# An antibody Fv against a charged helical surface on an A/B barrel protein

A protein surface that mixes charges with small nonpolar side chains poses a twofold problem. Charged groups need polar partners when they leave water, while alanine and proline offer only shallow surfaces for packing. This case concerned such a site, formed largely by helices, on a stress-response A/B barrel domain-containing protein from Pseudomonadota. The sequence used may represent a single domain of that protein.

Target sequence: MMQHVVMFRRLPHVVADPAREAALVERMRGLDREIDFIRAWRVSANELDRPICWDYLLEATFDDAAAVARYLPHPAHQALIAELKTYFEWVACDYTR

Starting antibody Fv: VH: EVQLQESGAELMKPGASVKISCKATGYIKEYGGIEWIKQRPGHSLEWIGEIFLRSGVAYYNEKVKGKVTFTADASSNTAYMQLSSLTSEDSAVYYCARWEGGKVYWGQGTTLTVSS VL: DIELTQSPATLSVTPGDSVSLSCRASQSIGMALHWYQQKSHESPRLLIKYATESVSGIPSRFSGSGSGTDFTLSINSVETEDFGVYFCQQSKEYPRTFGGGTKLDIK

Predicted structure:
Amino acid sequence: MMQHVVMFRRLPHVVADPAREAALVERMRGLDREIDFIRAWRVSANELDRPICWDYLLEATFDDAAAVARYLPHPAHQALIAELKTYFEWVACDYTR
Amino acid sequence: EVQLQESGAELMKPGASVKISCKATGYIKEYGGIEWIKQRPGHSLEWIGEIFLRSGVAYYNEKVKGKVTFTADASSNTAYMQLSSLTSEDSAVYYCARWEGGKVYWGQGTTLTVSS
Amino acid sequence: DIELTQSPATLSVTPGDSVSLSCRASQSIGMALHWYQQKSHESPRLLIKYATESVSGIPSRFSGSGSGTDFTLSINSVETEDFGVYFCQQSKEYPRTFGGGTKLDIK
């Protein structure tokens, strides 16, 4: 199965807005309810205040690389990204388990 | 087998307030929202907003600003919509809806009648 | 707000006919378009999600096509239980919006 792991951090110029961030994270946490070929989906907030730590971790499981390729352009994912990119940057790693 | 059960029909006078409930049961994921939709007789569907049950975070259509307040009880998977200062324009069927497992489930609808 | 325009407003057909219902968006919504059916005195039911994706439990005679601004719901060989009102809905942005509906009637 293909694992899709993404770390997010707040862009440096973004003014803190806890309610906005909570709403955006809640939408991200629920994305697998709309995209039914996602096998596992979890978003965790960073808990330790260390310079190397990012702010959020997404862990997702898909059947294979083709499923990830189907997910990336999916309209539900793209709508979320359009808002996320205003406030966050991210890095990803995809690997087989 | 997700089910959304709404509260019963309401007959109200202008200027009153009413609170409509929507209880979700079945296999539902911990995170996610309940959407509210209005349908007046002879009109299309109008999206009112969405509340996320666990966080209580809500999104409102700008058109209902000041009219509608959402609340939630996460322990009972229940969303509430309060409408204030009722007018005849508020007479409609009110639905709740939720994405789950790649489908959208709808409540049975709550008919609100506001008469003078 | 993104406006969705459905046409025709009413479509009269005989059971067994194949039909196409149109939904046009005021700006591109990619494929973030959903089709619902609403029968008299019932809640809406999701038929097609994300323009073209099938929904479990929905008869295969329903299919969707299109992207961007122009979308079509196709019903191959209409059955008597298919009569009712059909709505499109966009989820590209908030607020979500619905089309005005197309009523499918018996000829």
């Amino acid at each position: 199965m293909m694992q899709h792991v993404v770390m997010f951090r707040r862009l440096p110029h973004v003014v803190a807005d806890p309610a906005r961030e909570a709403a955006l994270v809640e939408r991200m946490r629920g994305l697998d309810r709309e995209i039914d070929f996602i096998r596992a989906w979890r978003v965790s907030a960073n808990e330790l205040d260390r310079p190397i730590c990012w702010d959020y971790l997404l862990e997702a499981t898909f059947d294979d690389a083709a499923a990830v390729a189907r997910y990336l352009p999916h309209p539900a994912h793209q709508a979320l990204i359009a808002e996320l990119k205003t406030y966050f940057e991210w890095v990803a790693c995809d690997y087989t388990r | 087998e997700v089910q959304l059960q709404e509260s019963g029909a309401e007959l109200m006078k202008p200027g009153a307030s009413v609170k409509i409930s929507c209880k979700a049961t079945g296999y539902i994921k911990e995170y996610g929202g309940i959407e509210w939709i209005k349908q007046r007789p002879g009109h299309s569907l109008e999206w009112i907003g969405e509340i996320f049950l666990r966080s209580g975070v809500a999104y409102y259509n700008e058109k209902v600003k000041g009219k509608v307040t959402f609340t939630a009880d996460a322990s009972s998977n229940t969303a509430y919509m309060q409408l204030s200062s009722l007018t005849s324009e508020d007479s409609a069927v009110y639905y709740c809806a939720r994405w789950e497992g790649g489908k959208v489930y709808w409540g049975q609808g709550t008919t609100l009648t506001v008469s003078s | 707000d993104i406006e969705l325009t459905q046409s025709p407003a009413t479509l009269s057909v005989t059971p067994g006919d194949s039909v196409s219902l149109s939904c046009r968006a005021s700006q591109s919504i990619g494929m973030a378009l959903h089709w619902y059916q609403q029968k008299s005195h019932e809640s809406p039911r999701l038929l097609i999600k994300y323009a073209t994706e099938s929904v479990s439990g929905i008869p295969s005679r329903f299919s969707g096509s299109g992207s961007g601004t122009d979308f079509t719901l196709s019903i191959n060989s209409v059955e008597t239980e298919d009569f009712g009102v059909y709505f499109c809905q966009q989820s590209k942005e908030y607020p979500r919006t619905f089309g005005g509906g197309t009523k499918l009637d018996i000829k």

All structures and binding outcomes described here were computed, and none was measured. Antibody residues are marked VH or VL and numbered sequentially along each chain, and unmarked residues belong to the target. Each mutant was built on the running best and compared with it.

## Small contacts at Glu26, Pro75 and Ala79

The first mutant combined VH G32L with VL K92L. VH Gly32, in CDR-H1, made a backbone hydrogen bond to Glu26, and VL Lys92, in CDR-L3, only grazed Ala79. The mutant ranked lower than the starting design. It gave no reliable model of the complex, so the loss could not be traced to a contact or to either leucine.

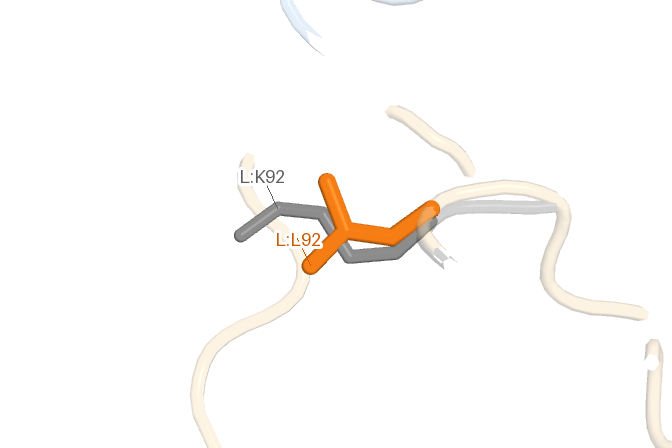
VL K92L overlaid on the starting pose, with no target residue near enough to draw; close-ups show old side chains in gray, new ones in orange and target residues in blue. Each close-up shows one of several predicted models, with close polar atoms joined by dashes; the text goes by what most predictions agree on, which may be fewer bonds.

VL K92L was then tested alone, replacing the lysine that brushed Ala79. The predicted effect was negative, and the starting design remained the running best. VL Leu92 did pack against Ala79, a reasonable pairing of nonpolar groups, so the contacts did not explain the loss.

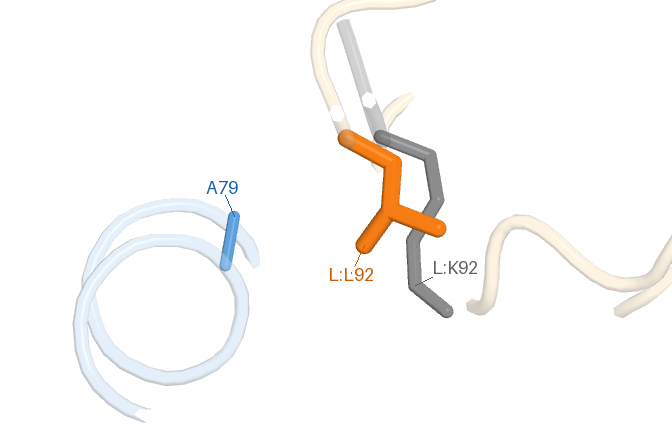
VL K92L beside the target's Ala79.

Next, VH G32L was paired with VL A32V. The glycine made its backbone hydrogen bond to Glu26, while VL Ala32, in CDR-L1, scarcely reached Pro75. This pair was predicted to boost binding and became the running best. VL Val32 packed against Pro75, whereas VH Leu32 had no lasting target contact.

The surrounding polar network also changed. VH Glu100 gained a salt bridge to Arg33, and VL Lys49 a hydrogen bond to the backbone of Glu34. VH Tyr31 and VH Trp99 lost backbone hydrogen bonds to Arg33, and VH Lys29 replaced VH Arg98 as a nearby positive charge. Better packing on the proline and charge pairing at Arg33 may both have helped, but neither mutation could be credited alone.

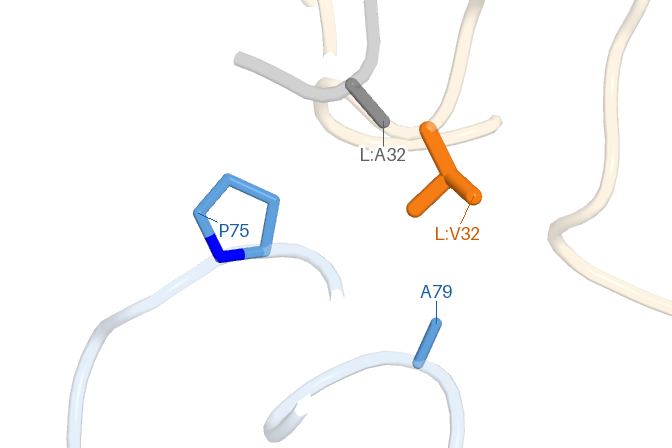
VL A32V with the target's Pro75 and Ala79.

## Aromatic contacts in CDR-H2, CDR-L2 and CDR-H3

VH Y59N replaced a CDR-H2 tyrosine that lay against Ala19, Arg20 and Ala23 in the running best. The mutant ranked higher and was carried forward. VH Asn59 made only glancing contact with Ala23, and packing was also lost between VL Val32 and Pro75 and between VL Tyr94 and Ala23. These losses did not account for the improvement, although a smaller polar residue may have suited this edge better than a bulky ring.

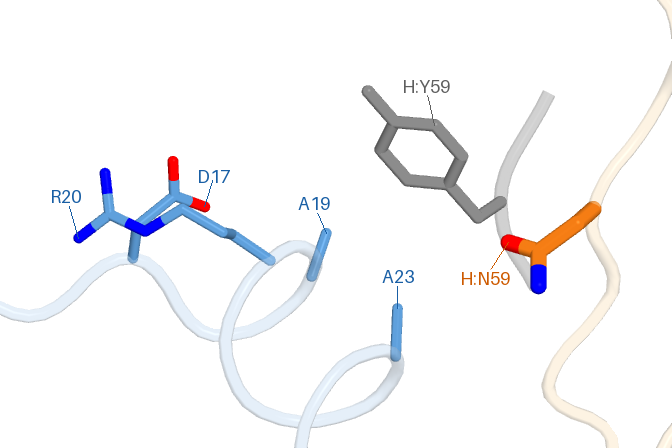
VH Y59N with the target's Asp17, Ala19, Arg20 and Ala23.

The following mutant carried VH V57N, VL Y50L and VL E53R. VH Val57 packed against Ala22, Ala23 and Glu26. In CDR-L2, VL Tyr50 hydrogen-bonded to Glu34 and rested on His74, Pro75 and Ala76, while VL Glu53 packed against His74 and hydrogen-bonded to it. The result was a large predicted loss, and no dependable pose emerged. Any of the mutations could have contributed: asparagine put a polar group opposite alanines, leucine lacked the tyrosine's ring and hydroxyl, and arginine reversed the charge beside the histidine.

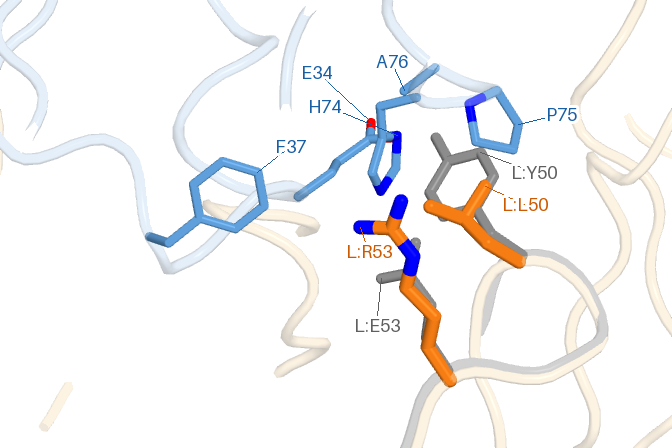
VL Y50L and VL E53R overlaid on the earlier pose, with the target's Glu34, His74, Pro75 and Ala76.

VH W99L changed a CDR-H3 tryptophan that packed against Arg33 and Glu34. This single mutation was predicted to diminish binding sharply, and the complex could no longer be modelled with confidence. A broad indole ring can cover the aliphatic portions of long charged side chains, and leucine probably offered too little surface to do the same.

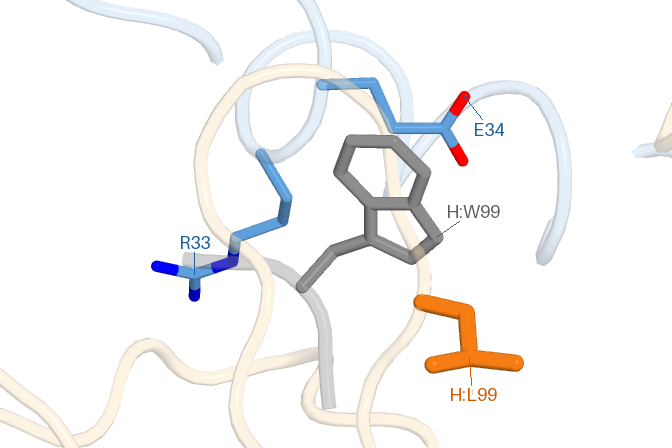
VH W99L overlaid on the earlier pose, with the target's Arg33 and Glu34.

## The rim of the interface

VH V104K, VL M31K and VL K92L were introduced together. VL Met31, in CDR-L1, packed on Pro75, while VH Val104 and VL Lys92 had no persistent target contact at this stage. The predicted effect was positive, and all three mutations entered the running best.

VL Lys31 kept the contact with Pro75, presumably through its methylene groups, and VL Leu92 packed on Ala79. VH Lys104 stayed clear of the target, and VH Lys29 lost its salt bridge to Asp32. Since VL K92L alone had ranked lower in the starting design, either its effect depended on context or the accompanying mutations outweighed it.

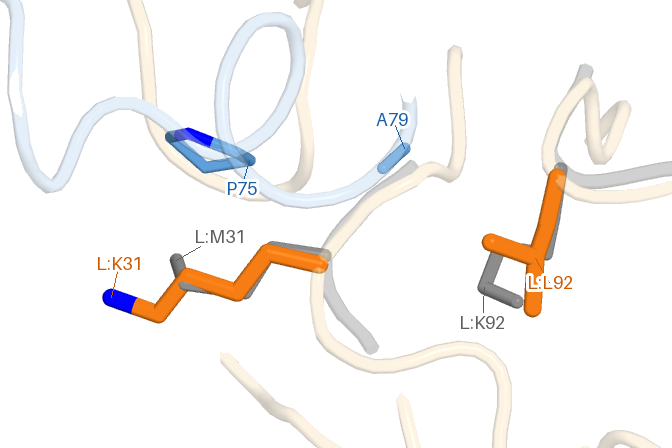
VL M31K and VL K92L with the target's Pro75 and Ala79.

VL V55I enlarged a CDR-L2 residue that had no regular contact with the target. The ranking was essentially unchanged, and the valine was retained. The isoleucine did not engage the target either, which probably left its extra carbon with little to contribute.

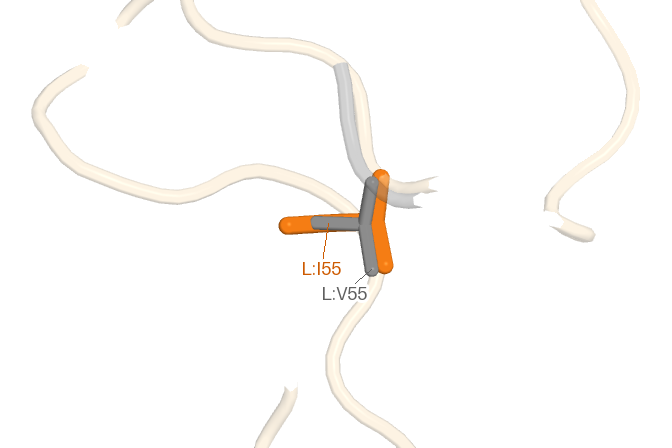
VL V55I, with no target residue near enough to draw.

Another mutant joined VH R54E to VL R96K. VH Arg54, in CDR-H2, made no sustained target contact, whereas VL Arg96, in CDR-L3, lay close to the similarly charged Arg27. The predicted effect was neutral, and neither mutation was kept. Neither new side chain held a target contact, so the close approach of positive charges disappeared, and VH Lys29 regained its salt bridge to Asp32. However, VH Tyr31 lost its packing on Gly30, as did VL Tyr94 on Arg27. These changes may have offset one another.

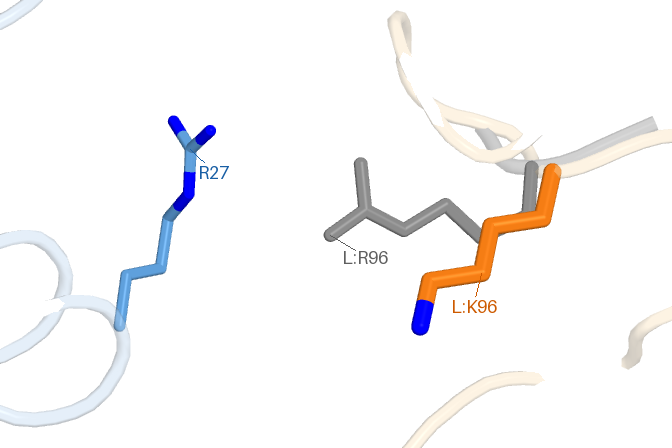
VL R96K beside the target's Arg27.

## The arginine cluster and the flanking contacts

VH Y31Q was combined with VH V57F. VH Tyr31, in CDR-H1, lay across Arg29, Gly30 and Arg33, and VH Val57 packed on Ala22, Ala23 and Glu26. The mutant ranked lower and was set aside.

VH Gln31 hydrogen-bonded to Glu26 and Arg33 and still packed on Arg29, while VH Phe57 touched Ala19, Ala22 and Ala23 but no longer Glu26. The salt bridge from VH Lys29 to Asp32 returned, but one from VH Glu30 to Arg42 was lost. The new hydrogen bonds, which must compete with water, may not have repaid the loss of that bridge and of the tyrosine's flat packing surface.

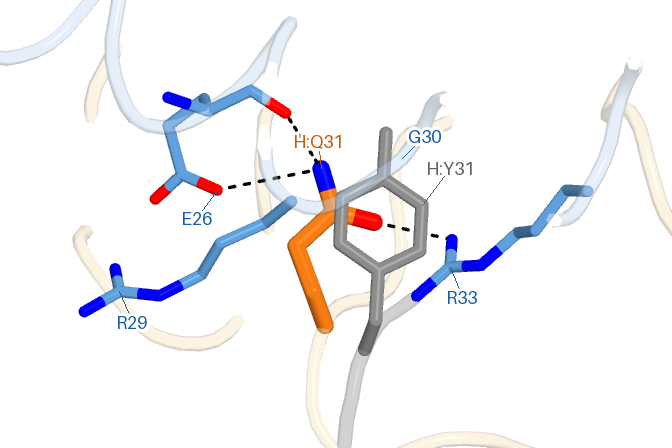
VH Y31Q with the target's Glu26, Arg29, Gly30 and Arg33.

VH I34T and VL V32L came next. VH Ile34, in CDR-H1, had no stable target contact, and VL Val32 lightly touched Pro75 and Ala79. Together the mutations produced a large predicted loss. VL Leu32 packed on both of those target residues, but the pose shifted and the bridge between VH Glu30 and Arg42 disappeared. The longer leucine may have displaced the Fv, or the threonine may have weakened the support beneath CDR-H1.

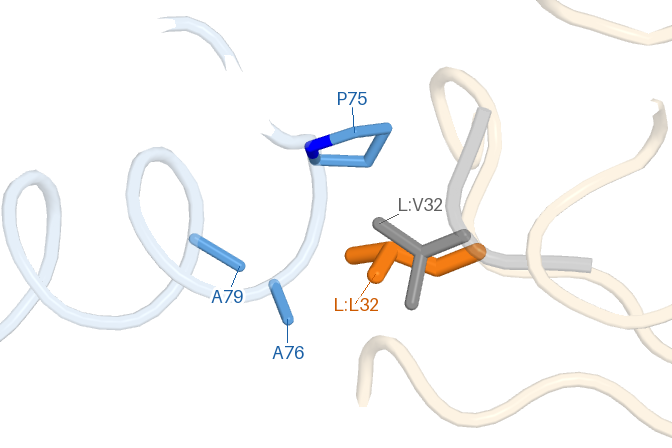
VL V32L with the target's Pro75, Ala76 and Ala79.

A further mutant contained VH G101F, VH G102L and VL L92F. Both CDR-H3 glycines hydrogen-bonded through their backbones to the backbone of Arg33, and VL Leu92 packed on Ala79. It ranked far lower and yielded no trustworthy pose. Glycine allows close backbone approach and unusual turns, so bulky replacements plausibly disrupted this loop, though the VL mutation could also have contributed.

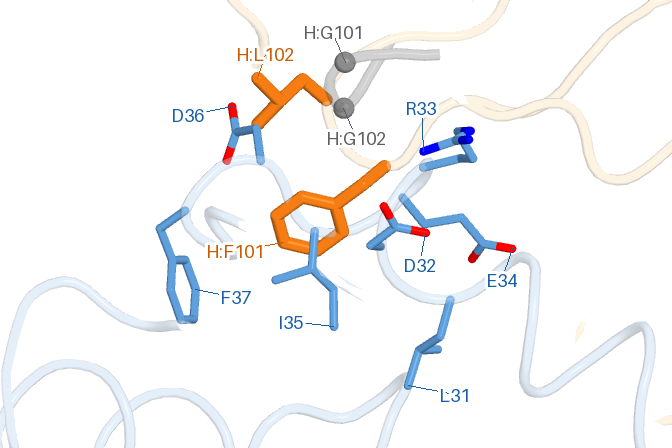
VH G101F and VH G102L overlaid on the earlier pose, with the target's Leu31 through Phe37, including Arg33.

VH E30L replaced the CDR-H1 glutamate that formed the salt bridge to Arg42, a strand residue. The predicted effect was strongly negative, with no well-defined pose. Leucine cannot pair with a guanidinium group, and because the mutation stood alone, the result suggested that the carboxylate helped hold the Fv in place.

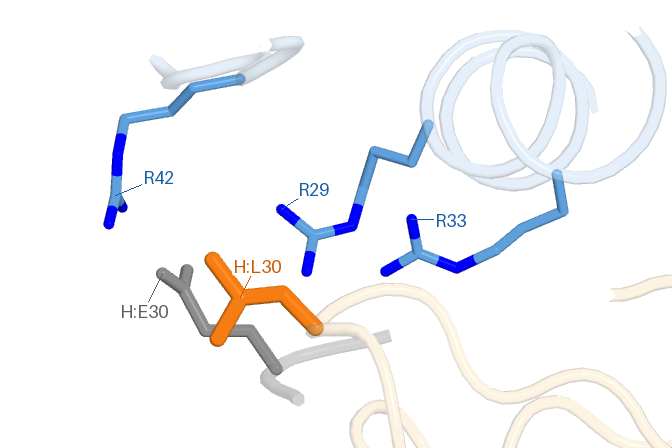
VH E30L overlaid on the earlier pose, with the target's Arg29, Arg33 and Arg42.

VH S55P, VL K31S and VL Y94S were tested as a group. VH Ser55, in CDR-H2, hydrogen-bonded to Glu26, VL Lys31 packed on Pro75, and VL Tyr94 packed on Arg27. The combination was predicted to diminish binding greatly, and its placement on the target was uncertain. Proline removed a hydrogen-bond donor and both serines offered less packing surface, but these possible costs could not be separated.

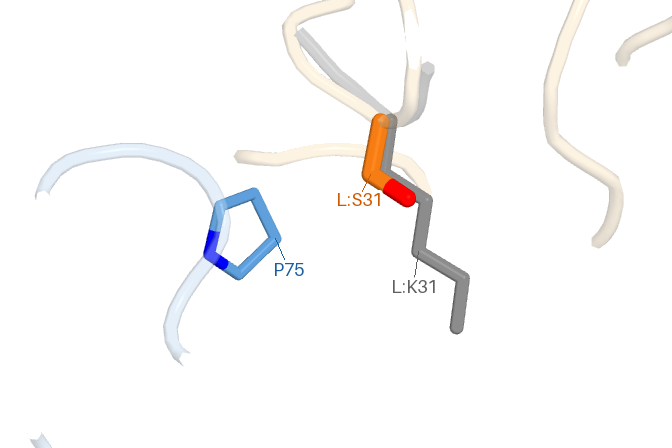
VL K31S overlaid on the earlier pose, with the target's Pro75.

VH Y31R was paired with VL L92Y. VH Tyr31 covered Arg29, Gly30 and Arg33, while VL Leu92 rested against Ala79. The mutant ranked much lower, and no credible complex was obtained. An arginine placed among target arginines was likely to be repelled, and the new tyrosine may have been too large for the space at Ala79.

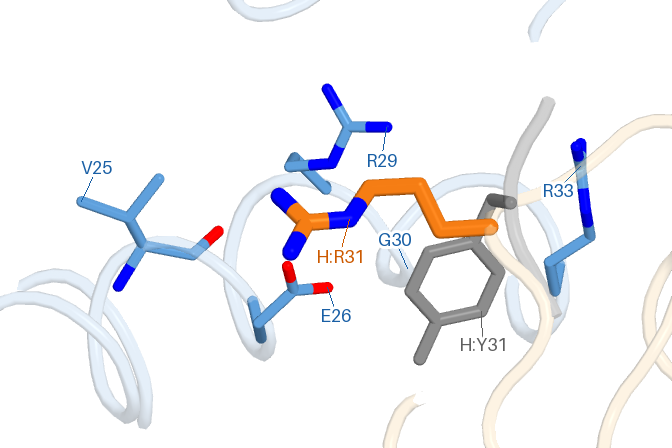
VH Y31R overlaid on the earlier pose, with the target's Glu26, Arg29, Gly30 and Arg33.

## The interface as a whole

The best design overall carried VH G32L, Y59N and V104K together with VL M31K, A32V and K92L. It ranked far higher than the starting design, and its interface was predicted with confidence.

Final antibody Fv: VH: EVQLQESGAELMKPGASVKISCKATGYIKEYLGIEWIKQRPGHSLEWIGEIFLRSGVANYNEKVKGKVTFTADASSNTAYMQLSSLTSEDSAVYYCARWEGGKKYWGQGTTLTVSS VL: DIELTQSPATLSVTPGDSVSLSCRASQSIGKVLHWYQQKSHESPRLLIKYATESVSGIPSRFSGSGSGTDFTLSINSVETEDFGVYFCQQSLEYPRTFGGGTKLDIK

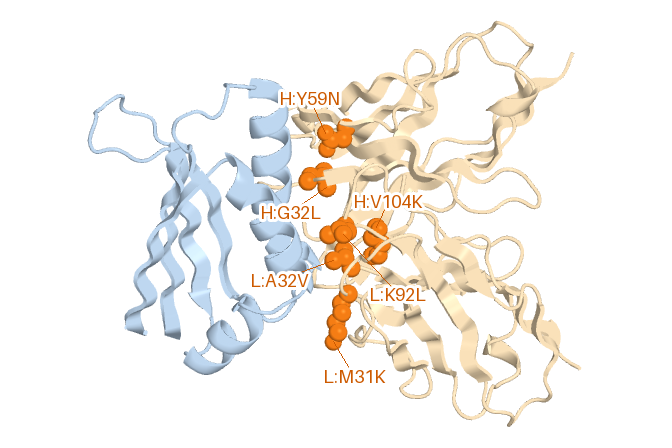
The final complex, with the target in pale blue, the Fv in pale orange and side chains that differ from the start as orange spheres.

The predictions favored acidic partners and broad aromatic surfaces at the target's arginines. The clearest evidence, from single mutations, supported VH Glu30 opposite Arg42 and VH Trp99 against Arg33 and Glu34. The favored pose also paired VH Glu100 with Arg33, laid VH Tyr31 across Arg29, Gly30 and Arg33, and brought VH Gly101 and Gly102 to the Arg33 backbone.

Support for the flanking contacts came from combined mutations or from the model alone. On one side, VH Phe52, Ser55 and Val57 supplied packing and a hydrogen bond around Glu26, and VL Tyr94 lay against Arg27. On the other, VL Tyr50 and Glu53 provided a ring and hydrogen-bonding groups for Glu34 and His74 through Ala76, while VL Lys31 and Leu92 offered aliphatic surfaces to Pro75 and Ala79. At VH 59, asparagine was preferred to tyrosine.

The predictions argued against leucine at VH 30 or VH 99. Less directly, they disfavored positive charge at VH 31, bulk at the CDR-H3 glycines, and side chains larger than valine at VL 32 or leucine at VL 92. Added contacts did not by themselves raise the ranking, and the predictions favored designs that kept the charge pairing and aromatic packing around Arg33 and Arg42 intact.